The target is the S4 RNA-binding domain of small ribosomal subunit protein uS4 from Aromatoleum aromaticum.

Target sequence: GRLDSVVYRMGFGGSRAESRQLVRHNGILVNGKRVNIPSYVVRPGDVVELTEGSRGQLRVKAALEA

Starting nanobody, numbered sequentially along the chain: QVQLQESGGGLVQAGGSLRLTCALSERISRLLELGWFRQPPGKEREFVASLNVRSGSTHYTDSVKGRFTISRDNAENTLYLQMNSLKTEDTAVYYCAANIRSSSNPNRSTIYWGQGTQVTVSS

This is the structural model for those sequences.
């Protein structure tokens, strides 16, 4: 599926809009590399994770606490 | 204990403006970020805007870009949200939040929340 949808379903963004912004602003790594394309197709086995910088951001912390 | 107090909420007509204020109870050297969230009726709390204290960088949710401005008065220990061109969908309880680094564990931080202030935008 789309990277922004995966990011949302993983709880990294509190809304679809926040998740899309997180992707667009280089907050997401796919297999260790930054990917800022919300429509990027995530395949089985791909590792999607937050960058170190984005982990500490208020909007991300709030989303993970929810 | 850090306390946040919102004010400036109220009833405003669509197209109008409102300025929210968040007073922090004390000056905080470990302050990382300040932000605004909102909870529309019947919906979960959502991110609106944030300000990084060290860099001054700001971030906005897409629906408020160009209309809302987050700012800070360091001397008065106060966070603001200027809301222009208000729409009925901006109706919500608005919360300010502070992300504060732990004094005992520098790798951890805690979010402190205000009590909320109601903003109602009438058509």
């Amino acid at each position: 599926g789309r990277l922004d949808s995966v990011v949302y379903r993983m709880g990294f963004g509190g809304s679809r809009a926040e998740s899309r912004q997180l992707v667009r602003h280089n907050g997401i790594l796919v297999n260790g590399k930054r990917v800022n394309i919300p429509s990027y197709v995530v395949r089985p086995g791909d590792v999607v994770e937050l960058t170190e910088g984005s982990r500490g951001q208020l909007r991300v912390k709030a989303a993970l606490e929810a | 204990q850090v306390q946040l107090q919102e004010s400036g909420g109220g009833l405003v007509q669509a197209g109008g403006s409102l300025r929210l204020t968040c007073a922090l109870s004390e000056r905080i050297s470990r302050l990382l970020e300040l932000g605004w969230f909102r909870q529309p009726p019947g919906k979960e709390r959502e991110f609106v805007a944030s300000l990084n204290v060290r860099s001054g960088s700001t971030h906005y949710t897409d629906s408020v870009k160009g209309r809302f401005t987050i700012s800070r008065d360091n001397a008065e220990n106060t966070l603001y949200l200027q809301m222009n061109s208000l729409k009925t969908e901006d109706t919500a309880v608005y919360y300010c939040a502070a992300n504060i680094r732990s004094s005992s564990n520098p790798n951890r931080s805690t979010i402190y929340w205000g009590q909320g202030t109601q903003v109602t935008v009438s058509s």

All structures and binding outcomes here are computational predictions, and none has been tested by experiment.

The first design, G35V + H59F, is predicted to weaken binding greatly, and the starting nanobody remains the incumbent, or best design so far. The binder's G35, in CDR1, grazes target L58, while its H59, in CDR2, lies at the edge of target H25 and R59. The variant cannot be placed reliably on the target. Added bulk at position 35 may be responsible, but the two swaps cannot be separated.

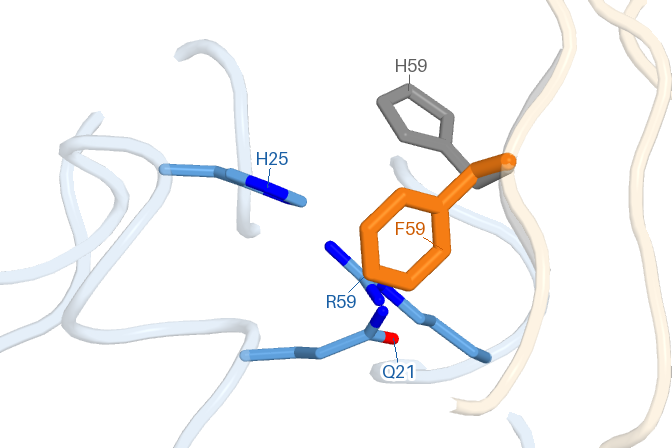
H59F overlaid on the earlier pose near target Q21, H25 and R59, with the old side chain gray, the new one orange and target residues blue. The close-ups each come from a single predicted structure, whose polar contacts are dashed; the text counts only contacts that most of the models share.

N99S + S109L, both in CDR3, gives a predicted loss. In the incumbent, N99 hydrogen-bonds to the backbone of target G56 and rests against L58, and S109 hydrogen-bonds to target K61. No dependable pose emerges for the variant. Serine may be too short to replace asparagine, and leucine has no hydroxyl to offer the lysine, so either could contribute.

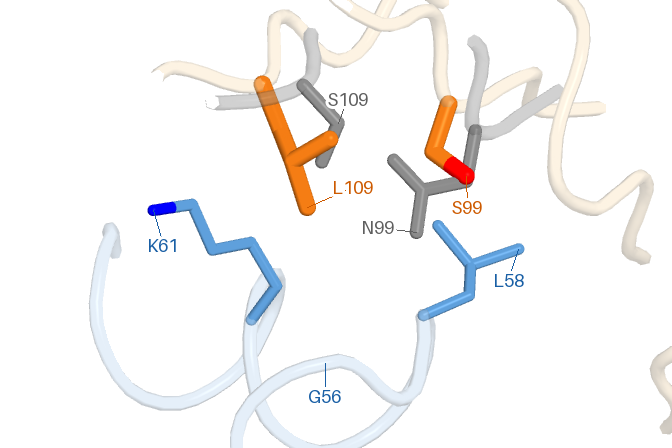
N99S + S109L beside target G56, L58 and K61.

S109N alone is predicted to weaken binding. Asparagine could in principle inherit serine's hydrogen bond to target K61, yet the model finds no convincing arrangement of the complex. Polarity is apparently not enough here, and the size or geometry of the group may also matter.

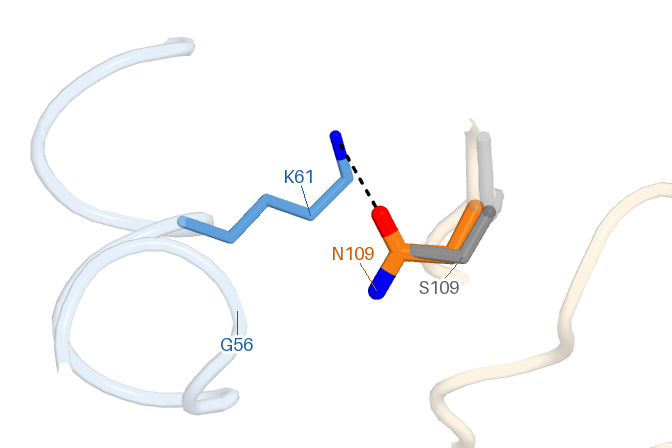
S109N with target G56 and K61.

With L34Q, in CDR1, predicted binding is essentially unchanged, and the incumbent stays. Leucine and glutamine both merely brush target L58. A contact this marginal would give the new amide little to gain or disturb.

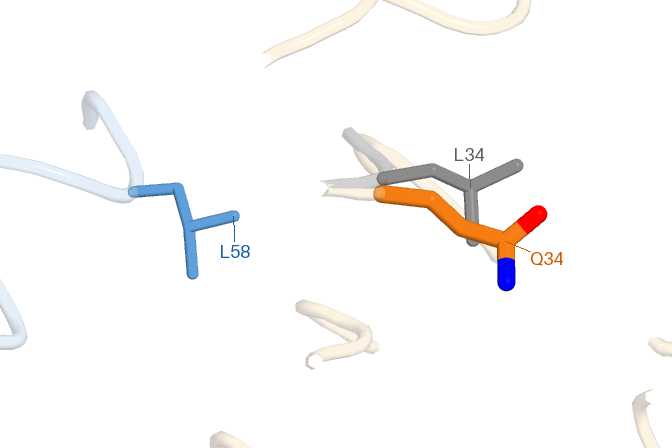
L34Q next to target L58.

G35P brings a large predicted loss. The glycine's light touch on target L58 gives way to a complex with no well-defined pose. Proline adds a ring, restricts the backbone and removes its NH group, so the cause could be crowding or distortion of the nanobody itself.

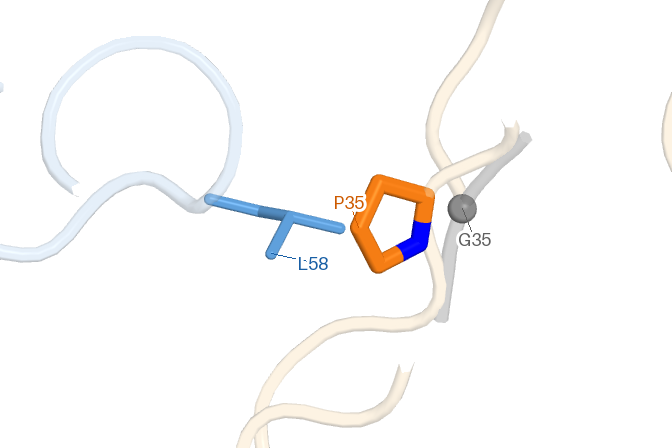
G35P superimposed on the earlier pose, with target L58.

For N99F, the result is a predicted loss. A phenyl ring might seem suited to target L58, but it cannot reproduce asparagine's hydrogen bond to the G56 backbone. The variant's placement is too uncertain to show whether that missing bond is the cause.

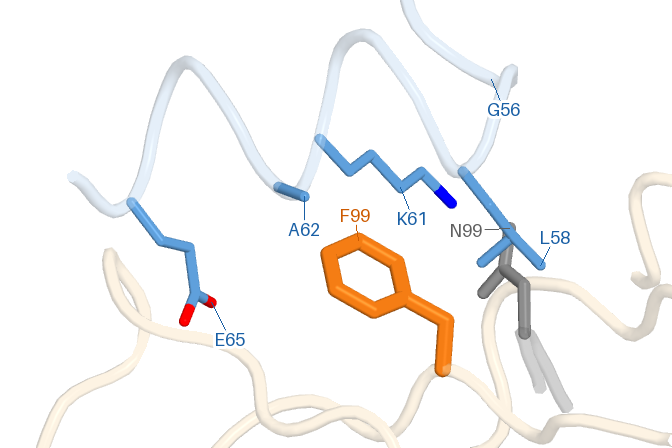
N99F among target G56, L58, K61, A62 and E65.

I111W is predicted to weaken binding sharply. This CDR3 isoleucine lies against L58, K61 and A62 on a target helix, a surface that can offer nonpolar contact, including the lysine's hydrocarbon stem. With tryptophan there is no trustworthy pose, which suggests that the indole is too large for the space.

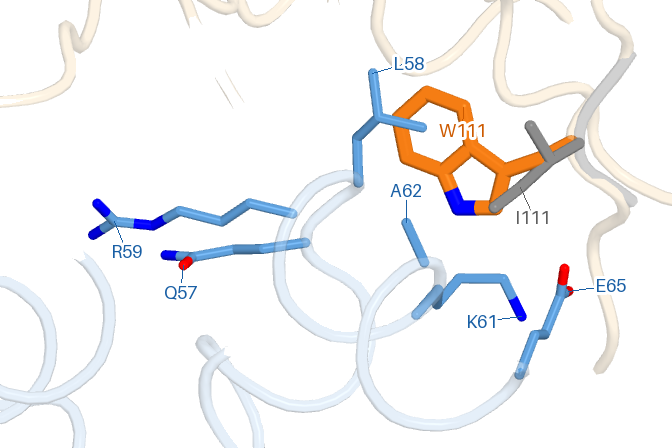
I111W overlaid on the earlier pose, with target Q57, L58, R59, K61, A62 and E65.

N99Y leaves predicted binding about level and is not kept. Tyrosine gives up the hydrogen bond to target G56, retains contact with L58 and leans on K61, while the binder's E33 loses contact with target Q57. The new packing may offset what is lost. Since phenylalanine fared worse, the hydroxyl may help, although no hydrogen bond from it to the target appears.

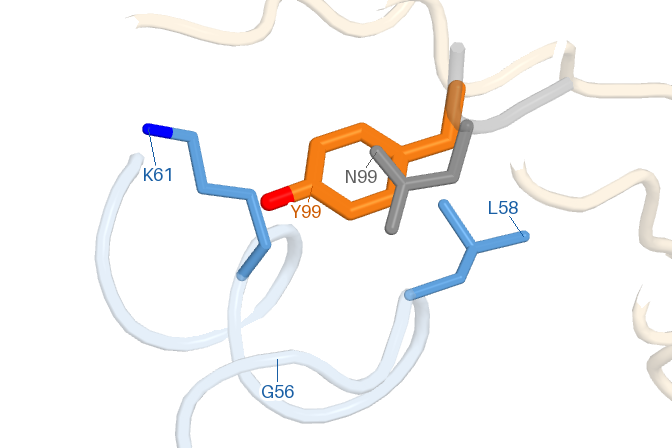
N99Y beside target G56, L58 and K61.

The swap G35F produces a large predicted loss. Where glycine just reaches target L58, phenylalanine leaves the complex without a credible pose. Every replacement tried here, including the paired valine, has fared very poorly, implying that this position needs glycine's minimal size or its backbone freedom.

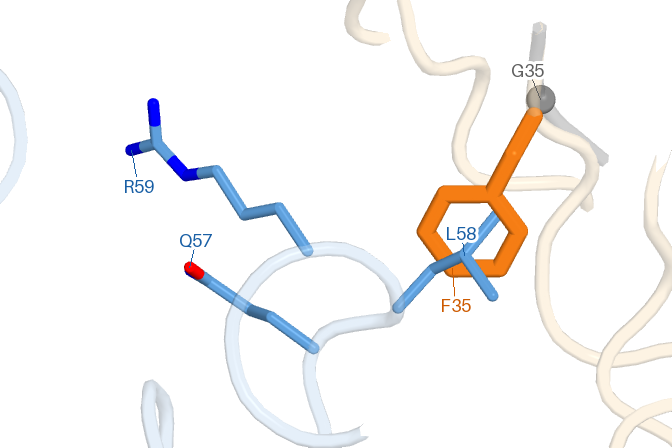
G35F superimposed on the earlier pose, near target Q57, L58 and R59.

S109T makes no appreciable difference to predicted binding, so serine stays. Threonine preserves the hydrogen bond to target K61 and adds both a backbone hydrogen bond and packing against that residue. The additions bring no evident benefit, but the contrast with asparagine suggests that a small hydroxyl-bearing side chain suits the site.

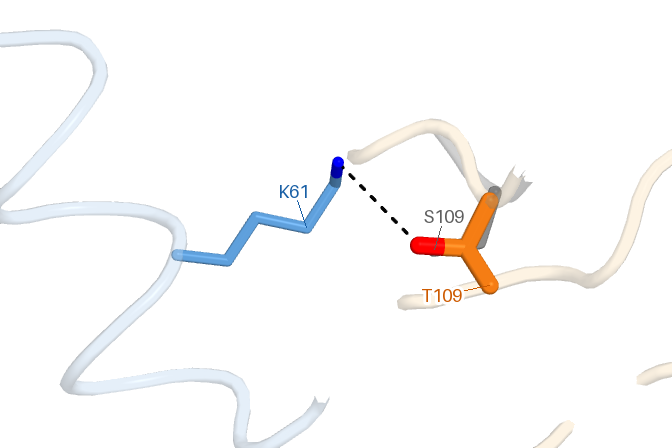
S109T with target K61.

L34V is predicted to strengthen binding and becomes the incumbent. Valine, like leucine, only skims target L58, and the neighbouring binder residue E33 loses its contact with target Q57. These contacts do not explain the gain. A shorter, branched side chain might settle the nanobody's own structure differently, but that is conjecture.

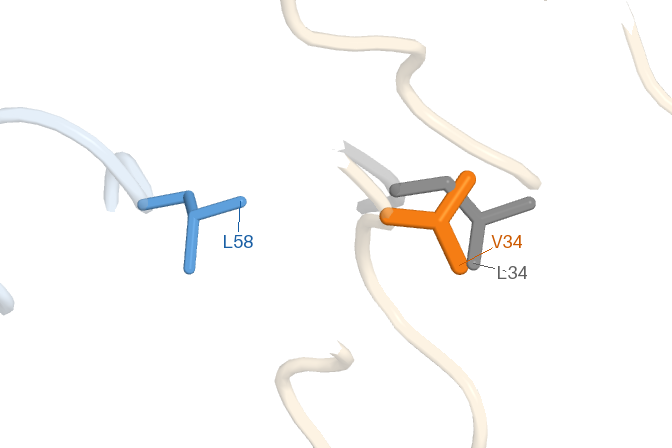
L34V next to target L58.

On this new background, I111H yields a predicted loss. Histidine keeps contact with target K61 and hydrogen-bonds to E65, but abandons L58 and A62. Elsewhere, binder F37 gains packing against target R59, and binder S109 and W113 gain hydrogen bonds to K61 and E65, respectively, while the backbone of binder Y60 loses its bond to target Q21. The new interactions seem insufficient to repay the lost nonpolar fit and backbone bond.

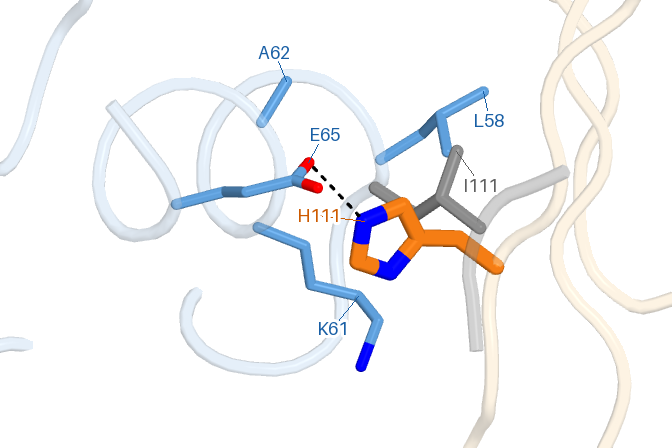
I111H among target L58, K61, A62 and E65.

N99H is predicted to weaken binding. Histidine retains asparagine's hydrogen bond to the target G56 backbone and adds packing against K61, so the contacts offer no clear reason for the loss. Preserving that bond evidently does not ensure an equally favorable design.

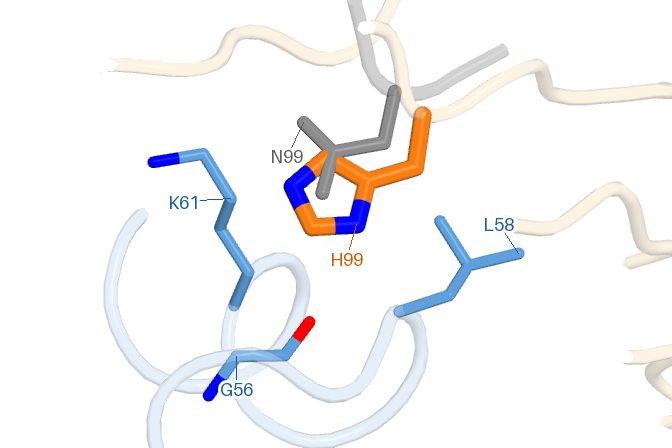
N99H beside target G56, L58 and K61.

Together, S50K + N99L cause a large predicted loss, with no reliable pose. S50, in CDR2, sits at the fringe of target L58, where a long, charged lysine could be hard to accommodate. Leucine at 99 removes the amide that bonds to target G56. Neither swap is tested alone, so their shares of the loss are unknown.

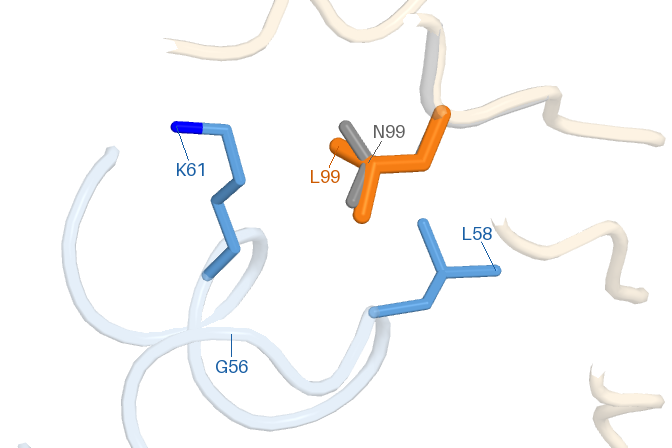
N99L overlaid on the earlier pose, with target G56, L58 and K61.

I111A is predicted to weaken binding substantially. A methyl group is unlikely to cover target L58, K61 and A62 as isoleucine does, and the variant finds no settled position. Taken with tryptophan and histidine, this points to a need for a medium-sized nonpolar side chain.

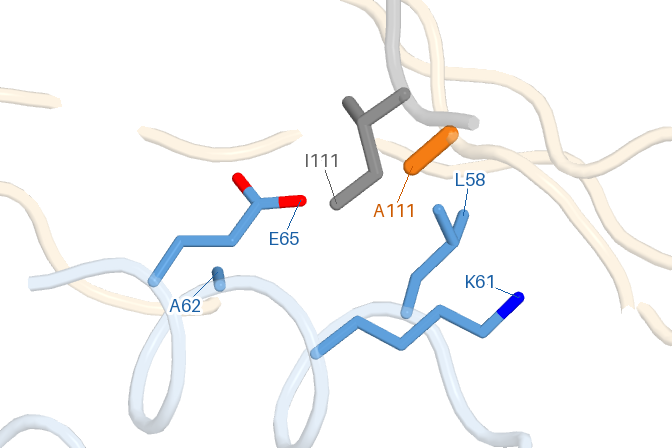
I111A with target L58, K61, A62 and E65.

The pair H59I + I111L gives a predicted gain, and both swaps pass into the incumbent. Isoleucine at binder position 59 rests against target R59, as histidine now does in the previous incumbent. Leucine at 111 keeps the contacts with target L58, K61 and A62 and extends to E65. Binder S109 regains its hydrogen bond to K61, while binder A97 loses contact with L58. Leucine's different branching may fit the helix well, but the gain cannot be assigned to either swap.

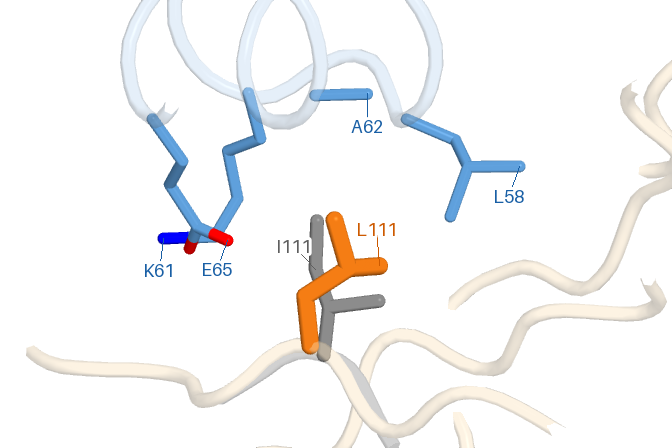
I111L among target L58, K61, A62 and E65.

S109R results in a predicted loss. Serine at this stage bonds to target K61 through both its backbone and its side chain. Arginine keeps the backbone bond but exchanges the other for packing, and binder N99 loses contact with K61. Losing the hydroxyl and placing a positive charge beside a lysine are both plausible penalties.

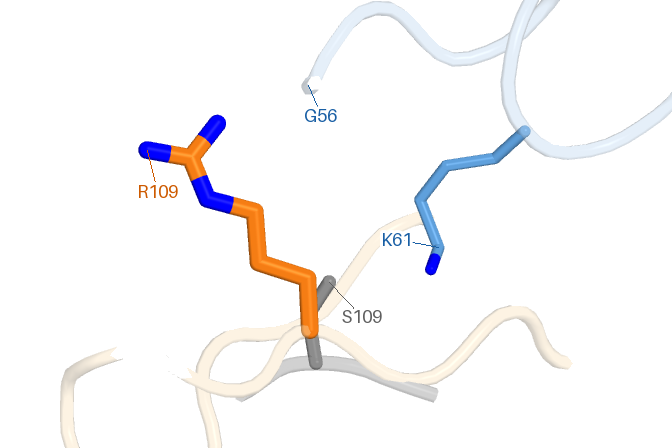
S109R near target G56 and K61.

N99D is predicted to strengthen binding and is carried forward. The incumbent's asparagine simply lies against target K61, whereas aspartate keeps that contact and adds a salt bridge. Binder W113 also gains a hydrogen bond to target E65, although S109 loses its backbone bond to K61. Because the two side chains are so alike in shape, the complementary charge is the likeliest source of the gain.

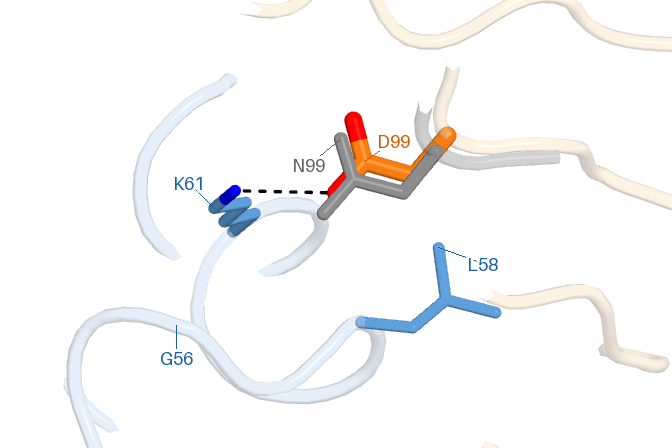
N99D beside target G56, L58 and K61.

D99S + L111Y leads to a large predicted loss, and the complex has no dependable pose. Serine cannot form aspartate's salt bridge with target K61. Tyrosine puts a bulky ring where leucine now meets target K61, A62 and E65, recalling the earlier tryptophan. Both explanations are reasonable, and this design does not distinguish them.

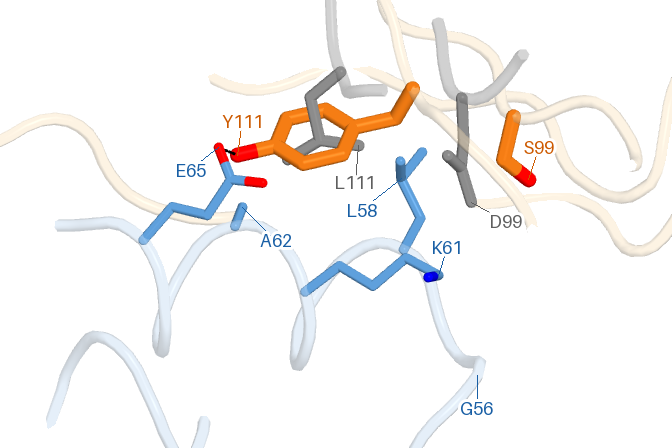
D99S + L111Y with target G56, L58, K61, A62 and E65.

The best design overall therefore carries L34V + H59I + N99D + I111L. It shows a large predicted gain over the starting nanobody, although confidence in its modelled interface is only moderate.

Final sequence: QVQLQESGGGLVQAGGSLRLTCALSERISRLLEVGWFRQPPGKEREFVASLNVRSGSTIYTDSVKGRFTISRDNAENTLYLQMNSLKTEDTAVYYCAADIRSSSNPNRSTLYWGQGTQVTVSS

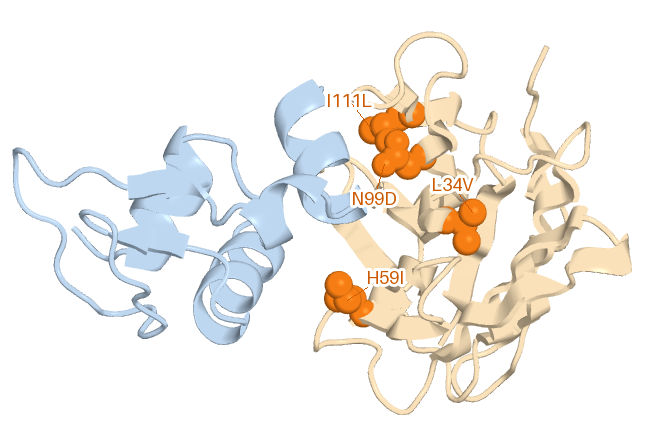
The whole final complex, with the target pale blue, the binder pale orange and the side chains that differ from the start shown as orange spheres.

Against this target, the predictions favor a binder that combines nonpolar packing along the helix bearing L58, K61, A62 and E65 with well-placed polar partners for K61. On the binder, that means aspartate at 99 for the salt bridge, serine or threonine at 109 for a hydrogen bond, and a medium-sized aliphatic residue, leucine or isoleucine, at 111. Glycine is preferred at 35 and valine at 34, the latter for reasons the contacts do not reveal. Isoleucine at 59 lies against target R59, though its benefit is never isolated.

The rest of the modelled interface comes from binder residues that are never varied, many of them in the framework. E33 contacts target L58 and bonds to its backbone, F37 covers L58 and A62, and W113 meets A62 and bonds to E65. F47 lies against target E18 and R59, with a backbone bond to E18. The Y60 backbone and D62 bond to target Q21, and D62 also forms a salt bridge with target R24.

The predictions argue against replacing the binder's G35, against alanine, histidine or large aromatic rings at 111, and against asparagine or arginine at 109. At 99, phenylalanine and histidine are unfavorable and tyrosine is merely tolerated. Extra contacts alone are a poor guide, and the more consistent preference is for side chains whose size and charge match the surface around target L58 and K61.